User: The target is a KTSC domain-containing protein from Sphingomonadales, possibly just one domain of it: MRAAKLNSSAIARILYDDEARTLSIWFHGSGRYVYFDVPREVFDSLRDAPSAGLYFRDKVKGRYRCISDPDRKRFRPADAA

The starting nanobody, numbered sequentially like the target, is: QVKLQESGGGLVQPGGSLRLSCASSVPIFRDTAFGWYRQAPGKQRELVAGIQPDGRTNYADSVKGRFTISRDDAKNTVFLQMNSLTTEDTAVYYCNAAYLLGGLPYQYWGQGTQVTVSS

Advisor: Every structure and effect here is computed from a model of the interface, not measured.

User: Should I expect the nanobody mutations A33G, G35Y and G50P to leave binding intact, or change it?

Advisor: Change it, much for the worse: the prediction gives no reliable complex. Originally, binder Ala33 rests on target Ile67 and hydrogen-bonds to Arg65 through its backbone, while both glycines graze Arg65. Tyrosine and proline may crowd that arginine, but no mutation is isolated.

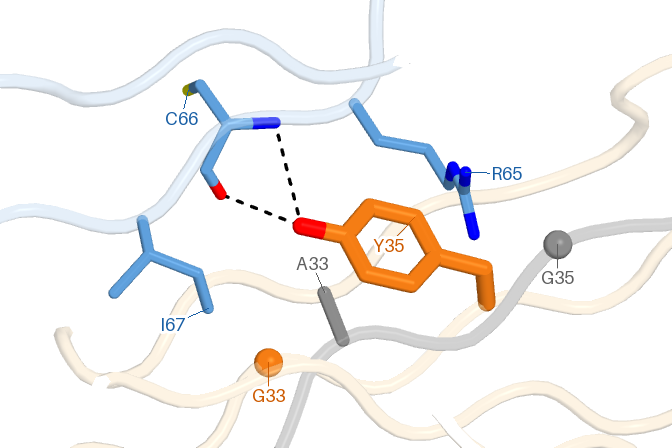
G35Y and A33G near target Arg65, Cys66 and Ile67, with old side chains gray, new ones orange and target residues blue. The close-ups each come from a single predicted structure, whose polar contacts are dashed; some don't hold up in repeat predictions, and the text doesn't count them.

User: If I introduce D31N, A98V and L100H, does binding go down?

Advisor: Yes, it is predicted to drop sharply, with no dependable pose. Binder Asp31 only brushes target Ile67, but in CDR3, Ala98 sits against Phe36 and Leu100 against Val34, Ile67 and Asp69. That largely greasy surface may suit neither polar histidine nor valine's extra bulk.

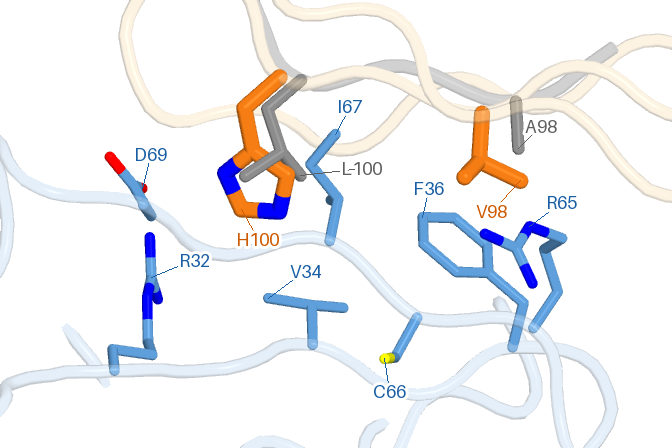
L100H and A98V near target Val34, Phe36, Ile67 and Asp69.

User: Is I28D with Q107L likely to strengthen binding?

Advisor: Yes, likely, and this candidate becomes the baseline. Binder position 28 makes no lasting contact either way. Leu107 gives up glutamine's hydrogen bond to target Arg65 but stays against Phe36, plausibly a better partner for a nonpolar side chain. Elsewhere, binder Asn58 gains a hydrogen bond to the target's Arg63 backbone, and binder Tyr37 stops packing against Arg65. Neither mutation can take sole credit.

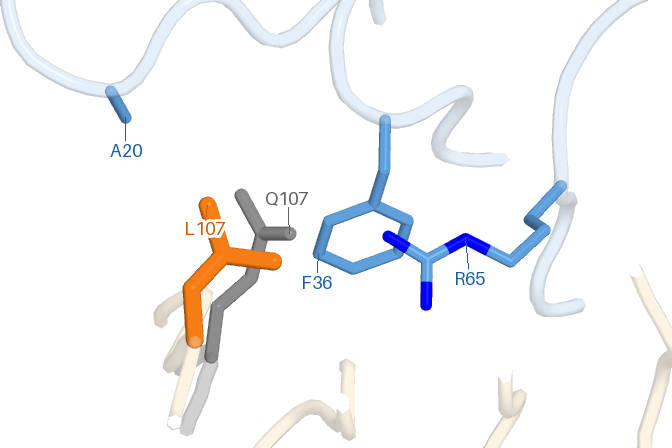
Q107L near target Ala20, Phe36 and Arg65.

User: Describe the binding consequence of L100I.

Advisor: Steep predicted decline. Leucine nestles against target Val34, Ile67 and Asp69, yet its isomer yields no trustworthy complex. Isoleucine branches closer to the backbone, so shape probably matters here as well as hydrophobicity.

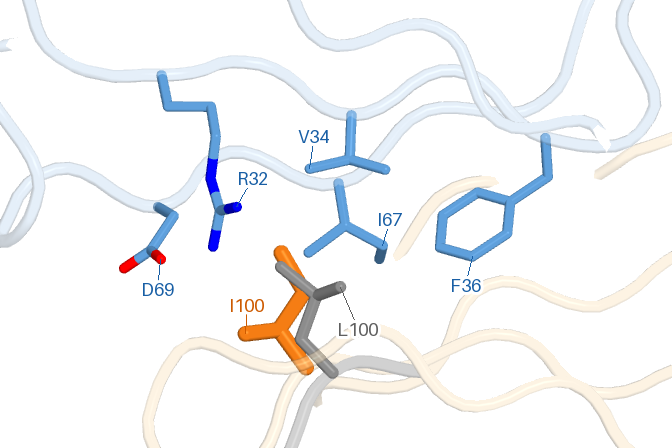
L100I near target Val34, Ile67 and Asp69.

User: A33V, Q52A and Y106I: good idea or bad idea for binding?

Advisor: Bad idea, by the prediction; binding falls heavily and the pose becomes uncertain. In the baseline, Ala33 lies against target Arg65 and Ile67, Gln52 hydrogen-bonds to the Cys66 backbone, and Tyr106 skims Phe36. Alanine's side chain cannot make that bond, and valine may be too large, though their effects are inseparable.

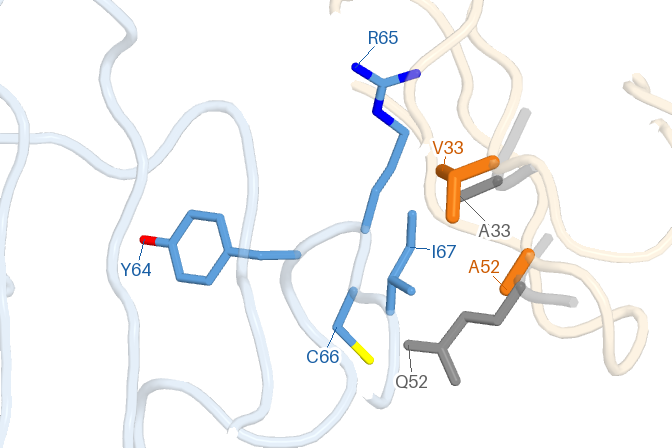
A33V and Q52A near target Arg65, Cys66 and Ile67.

User: What does G35E with Y99R do to affinity?

Advisor: It greatly reduces predicted affinity, leaving no credible pose. Binder Gly35 lightly touches target Arg65, and Tyr99 lightly touches Phe36 and Ile67. Glutamate might seem a natural partner for arginine, but there may be no room for it. Arg99 could also be responsible.

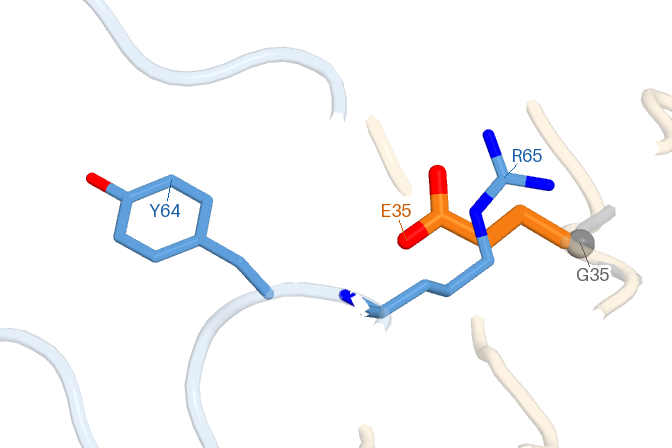
G35E near target Tyr64 and Arg65, with the variant laid onto the baseline's pose.

User: Should I expect A33I and F34P to leave binding intact?

Advisor: No, expect a change much for the worse, with no convincing complex. Isoleucine enlarges binder Ala33 where it meets target Arg65 and Ile67. Proline replaces binder Phe34, a marginal Arg65 contact, and removes a backbone hydrogen-bond donor. Either could distort CDR1.

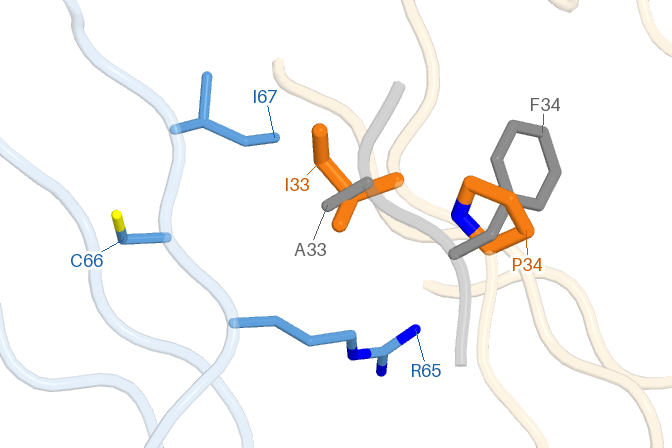
A33I and F34P near target Arg65, Cys66 and Ile67.

User: If I introduce D31A, F34Q and N58D, does binding go down?

Advisor: Yes, it drops in the prediction. Binder position 31 still grazes target Ile67, Gln34 gains a backbone hydrogen bond to Arg65, and position 58 shifts its bond from the Arg63 backbone to Gly62's. Binder Ala33 trades packing on Arg65 for a backbone bond. Binder Tyr37 now leans on Arg65 and bonds to its backbone, losing its earlier bonds to target Asp37 and Arg65. The rearranged network seems a poorer fit.

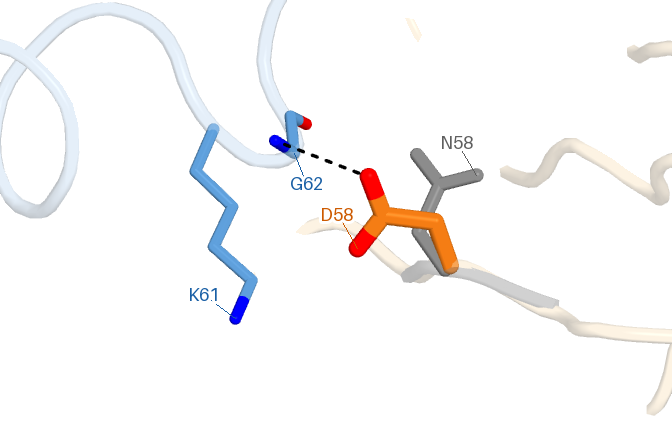
N58D near target Lys61 and Gly62, with the old binder laid onto the new pose.

User: Is G103L likely to strengthen binding?

Advisor: No, it probably weakens it greatly, as no reliable pose emerges. Gly103, in CDR3, hydrogen-bonds through its backbone to target Arg32. The loop may need glycine's flexibility or small size to present that backbone.

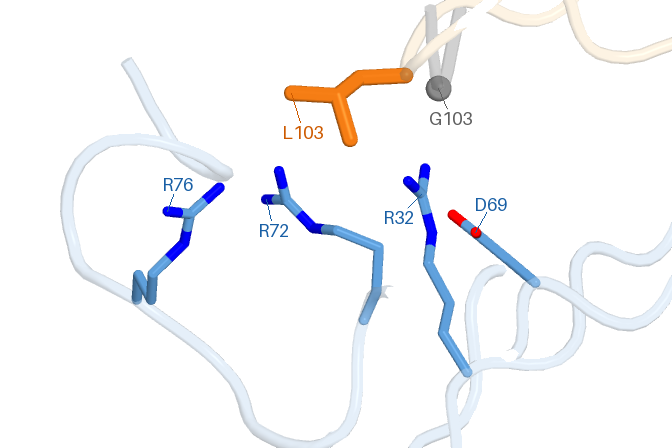
G103L near target Arg32, Asp69, Arg72 and Arg76.

User: Briefly, what is the binding consequence of P53M, Y99F and P105Y?

Advisor: A large computed decline, with the nanobody's placement uncertain. Binder Pro53 rests on target Ile67, and Pro105 on Thr22 and Phe36, while Tyr99 is peripheral. Replacing both prolines adds bulk and loosens two loops, which may matter more than losing tyrosine's hydroxyl.

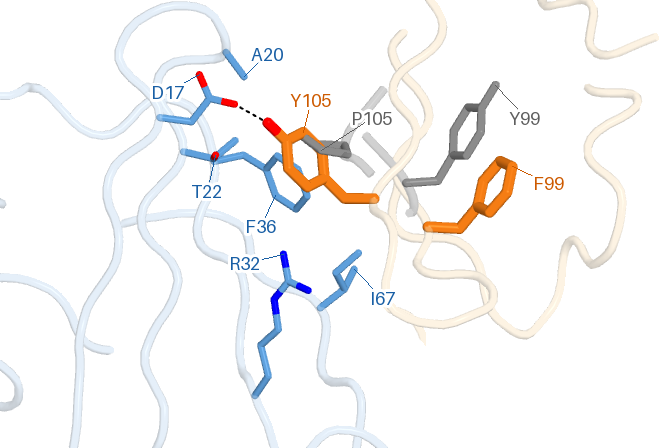
P105Y and Y99F near target Thr22, Phe36 and Ile67.

User: Y99R with L100W: good idea or bad?

Advisor: Bad idea; modelled binding plunges and no pose is dependable. Arginine puts charge where Tyr99 skims target Phe36 and Ile67, and tryptophan may overfill leucine's place against Val34, Ile67 and Asp69. That fits the L100I result, although Arg99 could contribute.

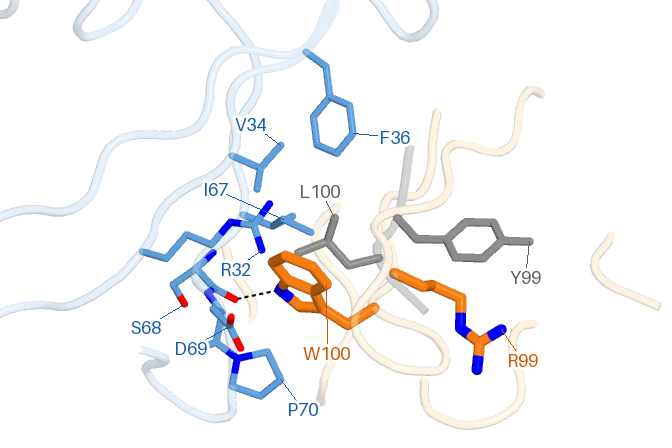
L100W and Y99R near target Val34, Phe36, Ile67 and Asp69.

User: What do D31V and P53W do to affinity?

Advisor: They reduce it severely in the prediction, which settles on no clear complex. Both sites face target Ile67, Asp31 faintly and Pro53 closely. Swapping that compact ring for tryptophan is the likelier cause, though unproven.

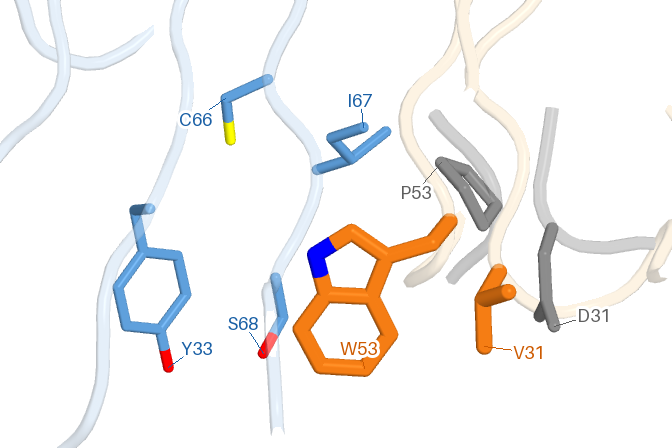
P53W and D31V near target Cys66, Ile67 and Ser68.

User: Would P53Y leave binding intact, or change it?

Advisor: Change it, far for the worse, with no trustworthy predicted pose. This time the loss belongs to position 53 alone. As methionine and tryptophan also hinted, proline's small, rigid ring seems suited to holding CDR2 against target Ile67.

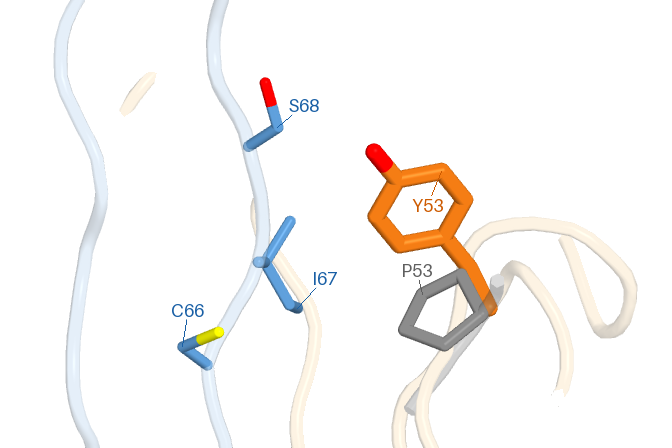
P53Y near target Cys66, Ile67 and Ser68.

User: If I introduce Q52N, does binding go down?

Advisor: No, predicted binding goes up, making this the new baseline. Like glutamine, Asn52 packs against target Cys66 and hydrogen-bonds to its backbone, but it also contacts Arg65. One methylene shorter, it probably holds the same amide more snugly.

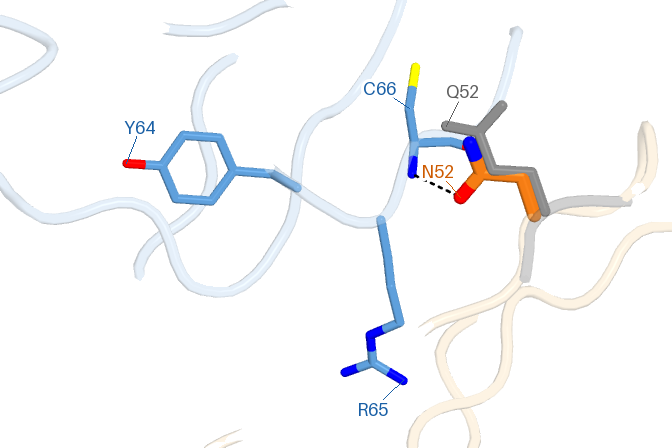
Q52N near target Tyr64, Arg65 and Cys66.

User: Are D31K, Y99T and L101I likely to strengthen binding?

Advisor: Yes, likely, so all three join the baseline. Lys31 still only brushes target Ile67, Thr99 still skims Phe36 and Ile67, and position 101 still has no persistent contact. The contacts do not explain the gain or show which mutation supplies it.

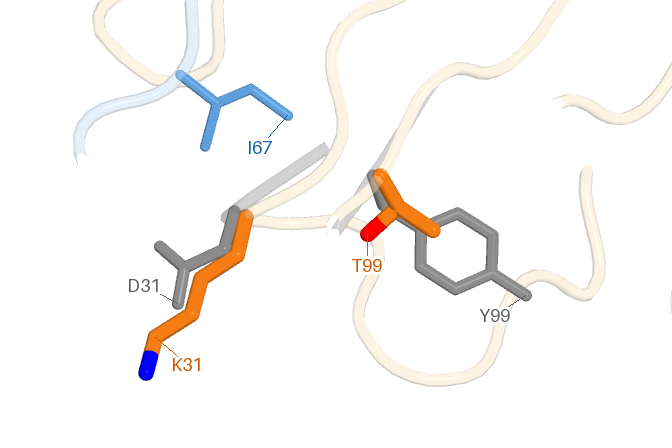
Y99T and D31K near target Ile67.

User: What is the binding consequence of T57D with G103T?

Advisor: Decline, as predicted relative to the baseline. Asp57 loses threonine's faint contact with target Gly62. Thr103 keeps the backbone bond to target Arg32 and adds packing against Arg72, but binder Gly102 loses its backbone bond to Arg72. As with leucine, a side chain at 103 may disturb the loop, though T57D could share the blame.

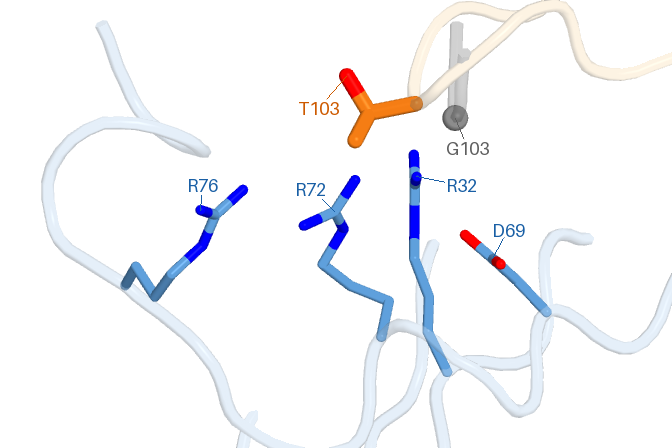
G103T near target Arg32, Asp69, Arg72 and Arg76.

User: Which design comes out best overall?

Advisor: The one carrying I28D, D31K, Q52N, Y99T, L101I and Q107L. Its predicted binding is far better than the starting design's, and its modelled interface is confident.

Its sequence is: QVKLQESGGGLVQPGGSLRLSCASSVPDFRKTAFGWYRQAPGKQRELVAGINPDGRTNYADSVKGRFTISRDDAKNTVFLQMNSLTTEDTAVYYCNAATLIGGLPYLYWGQGTQVTVSS

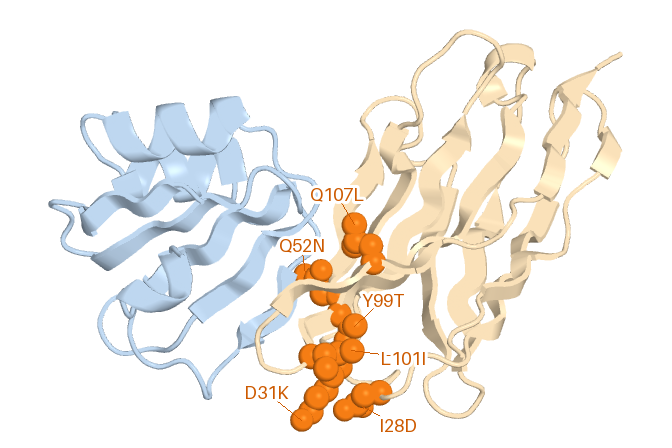
The final complex, with the target pale blue, the binder pale orange and the side chains that differ from the start as orange spheres.

User: What does this target want from a binder?

Advisor: The predictions favor a close nonpolar fit on the target's strands. Binder Leu100 covers Val34, Ile67 and Asp69, while Ala98, Pro105 and Leu107 gather around Phe36. Compact Ala33 and Pro53 rest on Ile67.

Beside that surface, they favor well-placed hydrogen bonds: binder Tyr37 and Asn96 to target Arg65, Tyr37 also to Asp37, and a short amide at binder position 52 to the Cys66 backbone. Binder Gly102 and Gly103 offer their backbones to target Arg72 and Arg32.

The clearest things to avoid are reshaping Leu100 and putting bulky residues at 53 or 103, since single mutations there sharply lower predicted binding. Replacing binder Ala33 or Gly35 also looks risky, though that evidence comes only from combinations. Peripheral positions 28, 31, 99 and 101 appear to leave more room for change.